The target was the ribonuclease E inhibitor RraB from Salmonella enterica, possibly as a single domain of the full protein. The binder was a 118-residue nanobody, numbered sequentially along the chain.

Target sequence: GPKISFSYRESHNDKGNFYRQFLYPTRYDWNWIHDSRVCRGLQEQGDDLTLPRAIDYYATLPTEVAARDLAQDIAALPYGITLVSIRMNDPQQGFMASFISTDAPQQWHMTEITCQLTDLAEKHGGSFDGWGAPVVQA

Starting nanobody: QVQLVESGGGLVQAGGSLRLSCAASRSISGINTIGWYRQAPGKQRELVADISSSGSTLYADSVKGRFTIARDNAKNTAYLQMNSLKPEDTAVYYCNALLKGGVYIPLWGQGTQVTVSS

Backbone model:
Amino acid sequence: GPKISFSYRESHNDKGNFYRQFLYPTRYDWNWIHDSRVCRGLQEQGDDLTLPRAIDYYATLPTEVAARDLAQDIAALPYGITLVSIRMNDPQQGFMASFISTDAPQQWHMTEITCQLTDLAEKHGGSFDGWGAPVVQA
Amino acid sequence: QVQLVESGGGLVQAGGSLRLSCAASRSISGINTIGWYRQAPGKQRELVADISSSGSTLYADSVKGRFTIARDNAKNTAYLQMNSLKPEDTAVYYCNALLKGGVYIPLWGQGTQVTVSS
Repeated sequence: GPKISFSYRESHNDKGNFYRQFLYPTRYDWNWIHDSRVCRGLQEQGDDLTLPRAIDYYATLPTEVAARDLAQDIAALPYGITLVSIRMNDPQQGFMASFISTDAPQQWHMTEITCQLTDLAEKHGGSFDGWGAPVVQA
Repeated sequence: QVQLVESGGGLVQAGGSLRLSCAASRSISGINTIGWYRQAPGKQRELVADISSSGSTLYADSVKGRFTIARDNAKNTAYLQMNSLKPEDTAVYYCNALLKGGVYIPLWGQGTQVTVSS
């Protein structure tokens, strides 16, 4: 899959944007870093990431309506990700939305997904708060 | 590191009751929620019930009024009392704990079979 460094080297559109991009990693770079921690954890247990398994996704939204709107946007993506639950978390006051898919968690694929989930959650005033999957050994 | 151990499953006739337990192998400070999911053959895993650190509960519509979740923080254990069981409740039941630091981290038990015969 893609590496973080390609974003820094391929984003030259003027000198001001170059310095800003070089010093402030892109959304893709940040998601790649977070997703690699999950993927590495699976790989260290003998998982080559090629077999489908249940993948859980989590987001935090300021209201229940925002969480349901996010769920509609996520359902429209071509990844088969569906809403599991929406609940208010203590002590926060926001709502946690959880989702599930069946997929193979290869890092390139997951970062493509998590970038879109992050953008959609932020569109609704919230945040994408990570994903997890069980180890599946080939 | 931290493991969740389920117990209390088994075979029961319709109308009967079972109590599931989920014990953490170590103290889990920082648990956001602990609860139960179930998966029947050929179906996607679904939430049954969970409970927050402050005692706020959430139940699936299909189990409201029949199932009760409770949490014993001193024992790091959650309990699911399942009354008025139906054949449709037959599934593998998984304990789940959600930890929250910067992101949510799910912990899953190995599952316990519940079978409700007619």

The site posed a mixed chemical problem. Most of it was strand surface, where target Arg87 stood close to the acidic Asp90, and target Tyr58, Met96 and Ile100 offered less polar ground. Target Asp56 and Asp129 added further negative charge. A binder had to pair the charges while covering the greasy patches. The starting nanobody set CDR2 against Arg87 and Asp90, CDR3 against Tyr58, Met96 and Asp129, and framework Arg45 in a salt bridge with Asp56. All structures and binding outcomes described here were computed by a structure prediction model, not measured. Each round was compared with the running best.

**Round 1: L99I/V103Y**

Under L99I/V103Y, the predicted affinity of the binder moved upward, and the pair became the running best. Both residues lay in CDR3. Position 99 had no lasting contact with the target before or after. Val103 had rested against target Asp129 and Gly130; Tyr103 kept both and added His34. The larger side chain probably helped, although the two mutations were not separated.

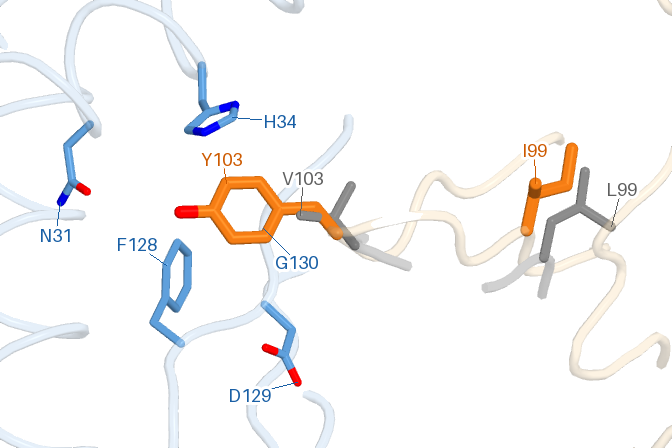
L99I/V103Y near target His34, Asp129 and Gly130, with the old side chains in gray, the new ones in orange and the target's residues in blue. Only one of the repeated predictions is pictured each time, with dashes for its possible hydrogen bonds; the text counts only contacts that most of the models share.

**Round 2: Y103L**

Following Y103L, the target was predicted to be bound worse than by the running best, which stayed in place. Leu103 still touched target His34, Asp129 and Gly130, so the contact list did not account for the drop. One inference is that leucine, smaller and without a polar group, suited this partly polar, acidic spot less well.

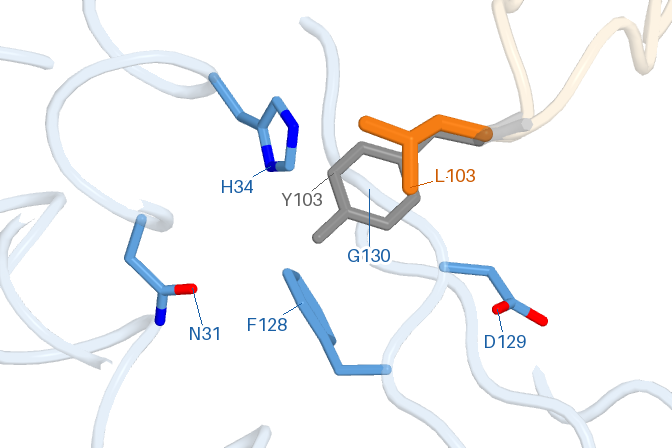
Y103L in CDR3, beside target His34, Asp129 and Gly130.

**Round 3: P106D**

The P106D variant was scored against the running best, and its predicted binding was judged far worse; it was not carried forward. In CDR3, Pro106 had lain against target Tyr58 and Gly132. The model gave no reliable placement for the variant, so its contacts are unknown. Aspartate's charge was probably a poor replacement for proline's nonpolar surface against Tyr58.

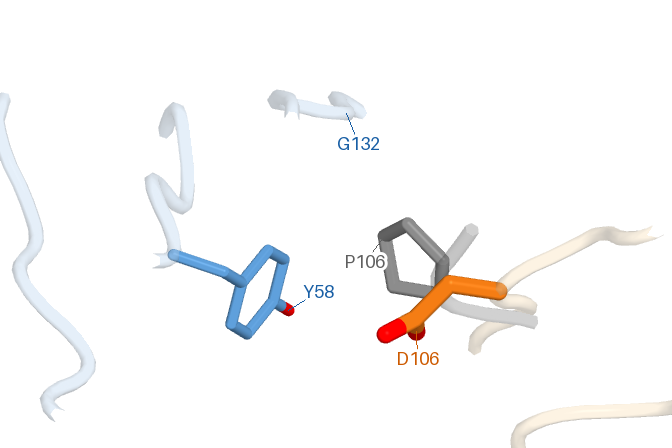
P106D laid onto the earlier design's pose, with target Tyr58 and Gly132.

**Round 4: D50Q**

For the mutation D50Q, the predicted binding call was strongly weakened relative to the running best, which was retained. Asp50, in CDR2, had formed a salt bridge with target Arg87. No trustworthy pose emerged for Gln50. Glutamine is uncharged, so the likeliest loss was that ion pair, though its side chain is also longer.

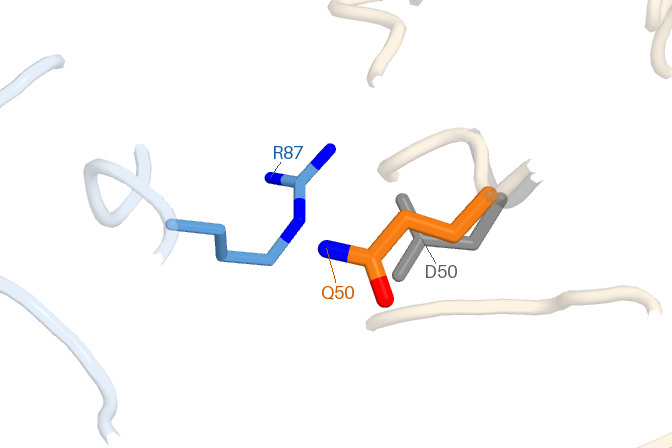
D50Q laid onto the earlier design's pose, facing target Arg87.

**Round 5: S56I/L58K**

Now, when it came to S56I/L58K, predicted binding to the target got far worse, and the running best stood. Both CDR2 residues had met target Arg87: Ser56 through a hydrogen bond from its backbone, Leu58 through side-chain contact. The variant's pose was too uncertain to read. Lysine would have brought positive charge towards Arg87, a plausible penalty, but the pair leaves each share unknown.

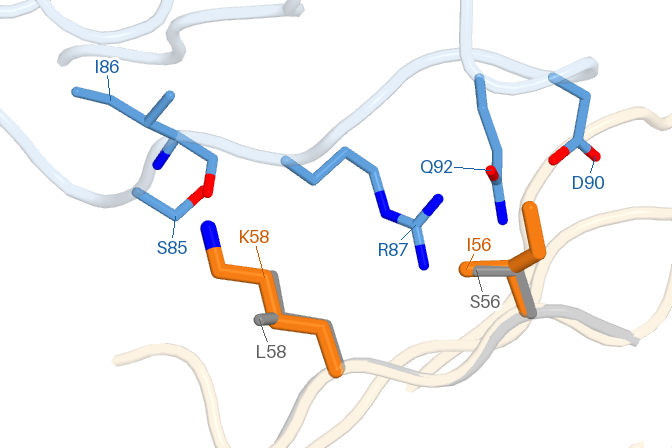
S56I/L58K laid onto the earlier design's pose, around target Arg87 and its neighbors.

**Round 6: S54A/Y104F**

Under S54A/Y104F, the predicted affinity moved sharply downward, and neither mutation was kept. In CDR2, Ser54 had hydrogen-bonded to target Asp90 through both backbone and side chain; Ala54 held no stable contact. In CDR3, Phe104 kept Tyr58, Asp129 and the backbone pairing with Asp129, but lost Met96. Framework Gln44 also lost Ile100. Alanine cannot replace serine's side-chain hydrogen bond, but the round did not show which mutation mattered more.

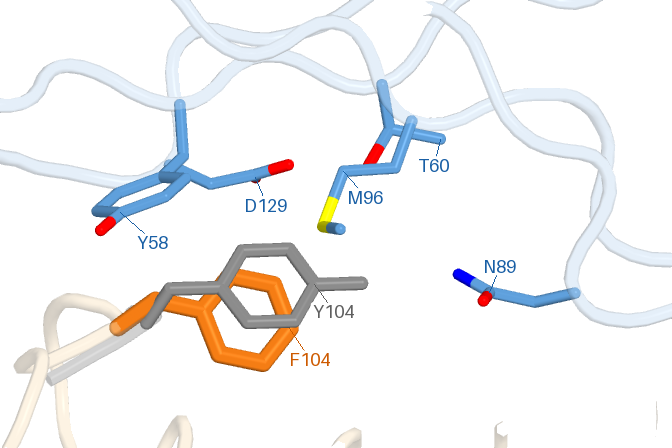
Y104F from this pair, near target Tyr58, Met96 and Asp129.

**Round 7: L98R/Y103F**

Following L98R/Y103F, the target was predicted to be bound far worse than by the running best, which was unchanged. Leu98 had covered target Tyr58 and Met96, while Tyr103 had touched His34, Asp129 and Gly130. The variant's placement was unresolved. Putting a charged arginine on the greasy Tyr58 and Met96 patch was a likely cost, but Y103F may have contributed.

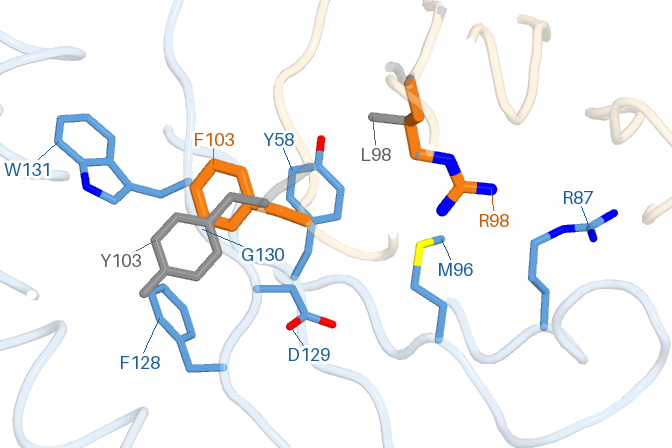
L98R/Y103F laid onto the earlier design's pose, near target Tyr58, Met96, Asp129 and Gly130.

**Round 8: S53R/Y104E**

The S53R/Y104E variant was scored against the running best. Its predicted binding was judged far worse, and it was set aside. Ser53, in CDR2, had made only marginal contact with target Asp90. Tyr104 had done more, touching Tyr58, Met96 and Asp129 and pairing with Asp129 through the backbone. The new contacts could not be read. Glutamate would have placed negative charge near Asp129, a possible cause, though the mutations were not tested apart.

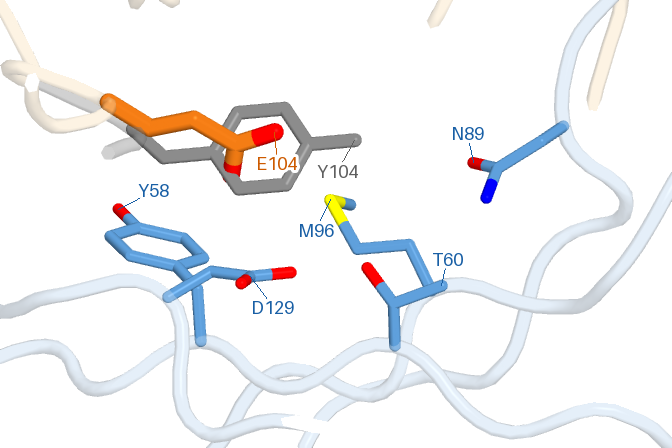
Y104E from this pair, laid onto the earlier design's pose, near target Tyr58, Met96 and Asp129.

**Round 9: N32Y**

For the mutation N32Y, the predicted binding call was improved relative to the running best, and Tyr32 was carried forward. Asn32, in CDR1, had no lasting contact with the target. Tyr32 lay against target Asp90 and hydrogen-bonded to Asn89 and to the backbone of Asp90. Ser54 lost its backbone hydrogen bond to Asp90. The larger side chain, with its polar hydroxyl, probably gained more than that cost.

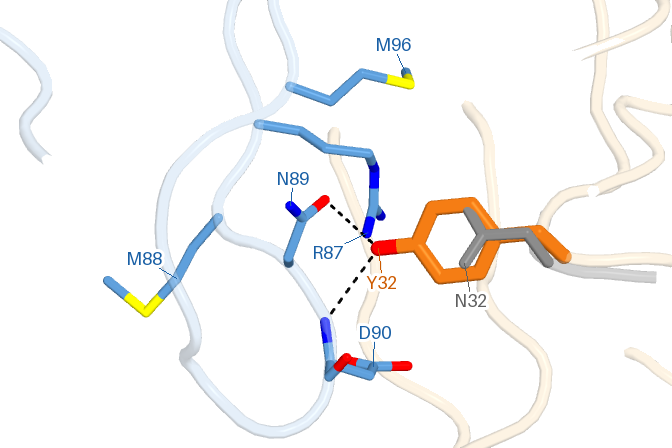
N32Y in CDR1, near target Asn89 and Asp90.

**Round 10: L58S**

Now, when it came to L58S, predicted binding got far worse, and Leu58 remained in the running best. Leu58 had covered part of target Arg87; Ser58 made only slight contact there. Elsewhere, Tyr32 lost both its packing against Asp90 and its hydrogen bond to that residue's backbone. Serine is smaller and more polar, so it probably left Arg87 poorly covered.

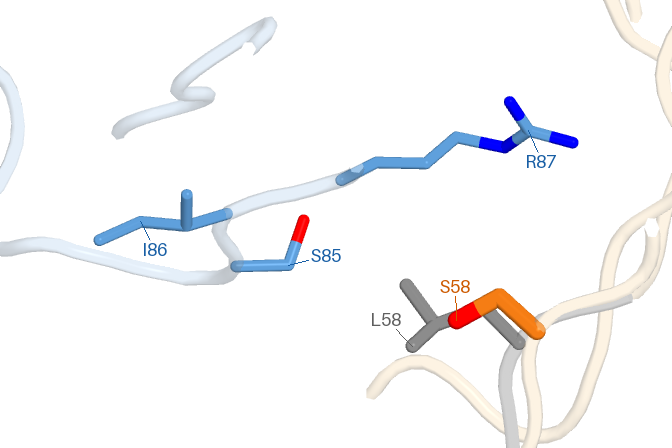
L58S in CDR2, beside target Arg87.

**Round 11: D50E**

Under D50E, the predicted affinity moved sharply downward, and Asp50 was retained. Its salt bridge with target Arg87 was again the contact at stake. Glutamate keeps the negative charge, but the model found no dependable pose. Charge alone was therefore apparently not enough; the longer side chain may have fitted poorly.

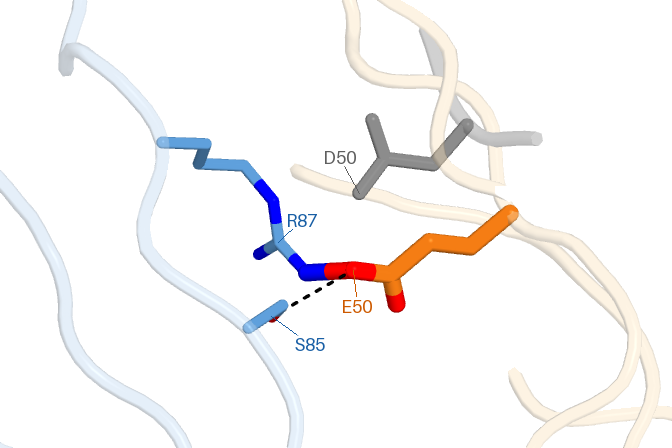
D50E in CDR2, facing target Arg87.

**Round 12: I34M**

Following I34M, the target was predicted to be bound better than by the running best, and Met34 was carried forward. This CDR1 residue had no lasting contact with the target either before or after. The contacts do not explain the gain.

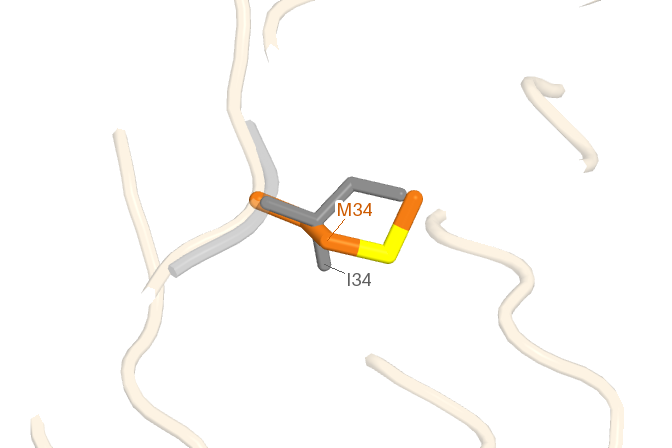
I34M in CDR1, with no target residue close enough to be drawn.

**Round 13: Y104N**

The Y104N variant was scored against the running best, and its predicted binding was judged far worse; Tyr104 stayed. Tyr104 had covered target Tyr58, Met96 and Asp129 and paired with Asp129 through the backbone. The variant's pose was unreliable. Asparagine is smaller and lacks an aromatic ring, so lost coverage was the probable cause.

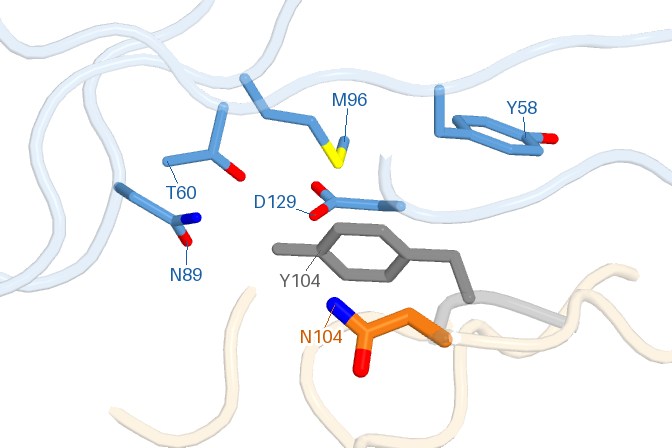
Y104N in CDR3, near target Tyr58, Met96 and Asp129.

**Round 14: S52R**

For the mutation S52R, the predicted binding call was strongly weakened relative to the running best, which kept Ser52. In CDR2, Ser52 had hydrogen-bonded to target Asp90. Arg52 instead bonded to the backbone of Met88 and sat near Arg87. Binder Tyr32 and Thr33 both lost their contact with Arg87, while binder Gln1 gained target Gln45. Repulsion between the two arginines probably outweighed the gains.

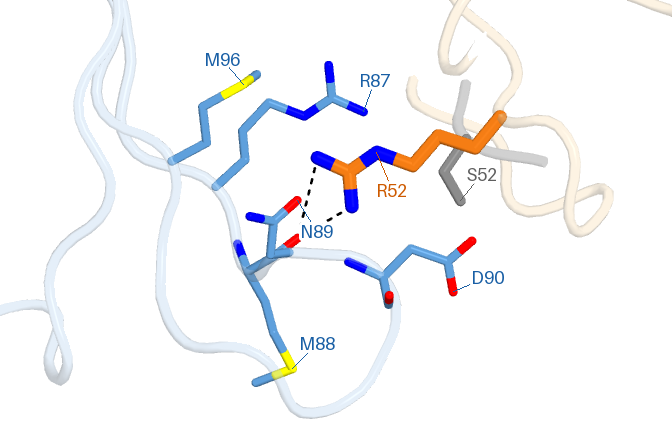
S52R in CDR2, near target Arg87, Met88 and Asp90.

**Round 15: Y103N/P106R**

Now, when it came to Y103N/P106R, predicted binding got far worse, and neither mutation was adopted. Tyr103 had touched target His34, Asp129 and Gly130; Pro106 had rested on Tyr58 and Gly132. With no settled pose, the replacements' contacts are unknown. Asparagine is smaller than tyrosine, and arginine brings charge to a nonpolar contact, but the two effects cannot be separated.

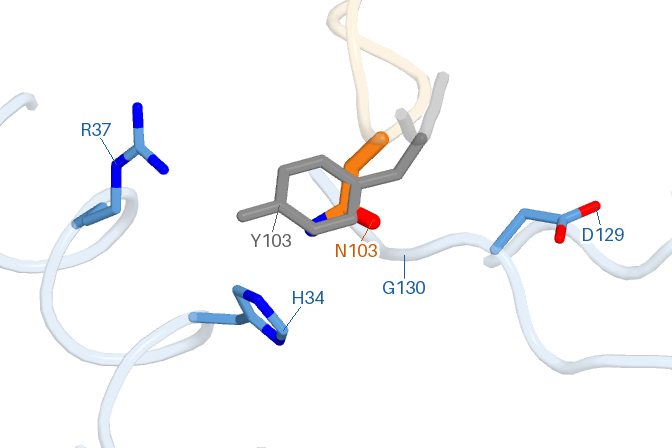
Y103N from this pair, near target His34, Asp129 and Gly130.

**Round 16: Y103R**

Under Y103R, the predicted affinity stayed about where it was, and the running best kept Tyr103. Arg103 touched target His34, Asp129 and Gly130 as before, and added Phe128. Framework Trp108 gained contact with Asp56, while Tyr32 lost its packing against Asp90. Arginine is long and positively charged, which plausibly suited the ground near Asp129 about as well as tyrosine did.

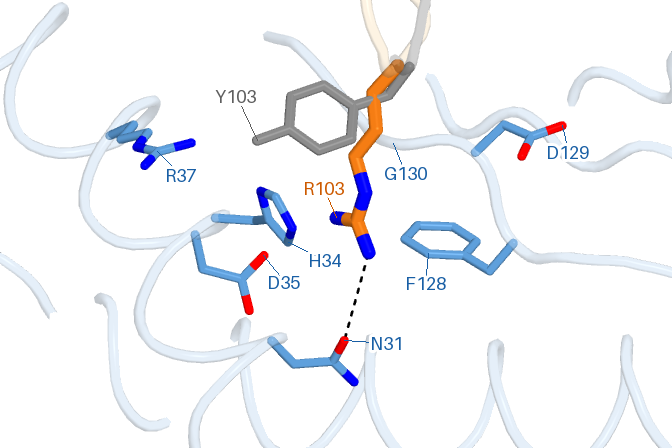
Y103R in CDR3, near target His34, Phe128, Asp129 and Gly130.

**The final design**

The overall best was the running best set in Round 12, carrying N32Y, I34M, L99I and V103Y. It was predicted to bind far better than the starting nanobody.

Final nanobody: QVQLVESGGGLVQAGGSLRLSCAASRSISGIYTMGWYRQAPGKQRELVADISSSGSTLYADSVKGRFTIARDNAKNTAYLQMNSLKPEDTAVYYCNALIKGGYYIPLWGQGTQVTVSS

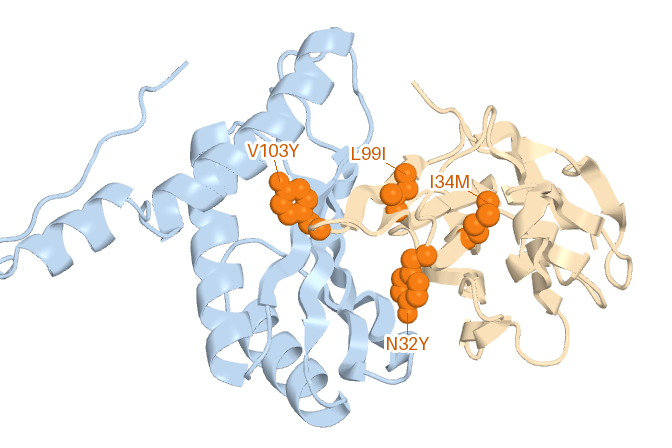
The whole final complex, with the target in pale blue, the binder in pale orange and the side chains that differ from the start as orange spheres.

**What this target wants from a binder**

Around target Arg87, the predictions favor aspartate at position 50, since neither glutamine nor glutamate replaced it, and a greasy leucine at 58. Extra positive charge is best avoided here: S52R failed alone, and L58K failed alongside S56I. Near Asn89 and Asp90, they favor tyrosine at 32 and small, hydrogen-bonding serines at 52 and 54, though the case for Ser54 rests on a paired round.

On the Tyr58 and Met96 patch, they favor tyrosine at 104. Asparagine failed there alone, while phenylalanine and glutamate failed only in pairs. Proline suits 106, where aspartate failed alone and arginine in a pair. Leucine at 98 looks sensible, but its only test was paired.

Position 103, near His34 and Asp129, favors a large side chain with a polar or positive group: tyrosine and arginine scored alike, and leucine fell behind. Phenylalanine and asparagine were tried there only in pairs. Framework Arg45, bridging target Asp56, was never varied but seems worth keeping. Methionine at 34 was favored for reasons the contacts do not show, and the separate effect of L99I remains unknown.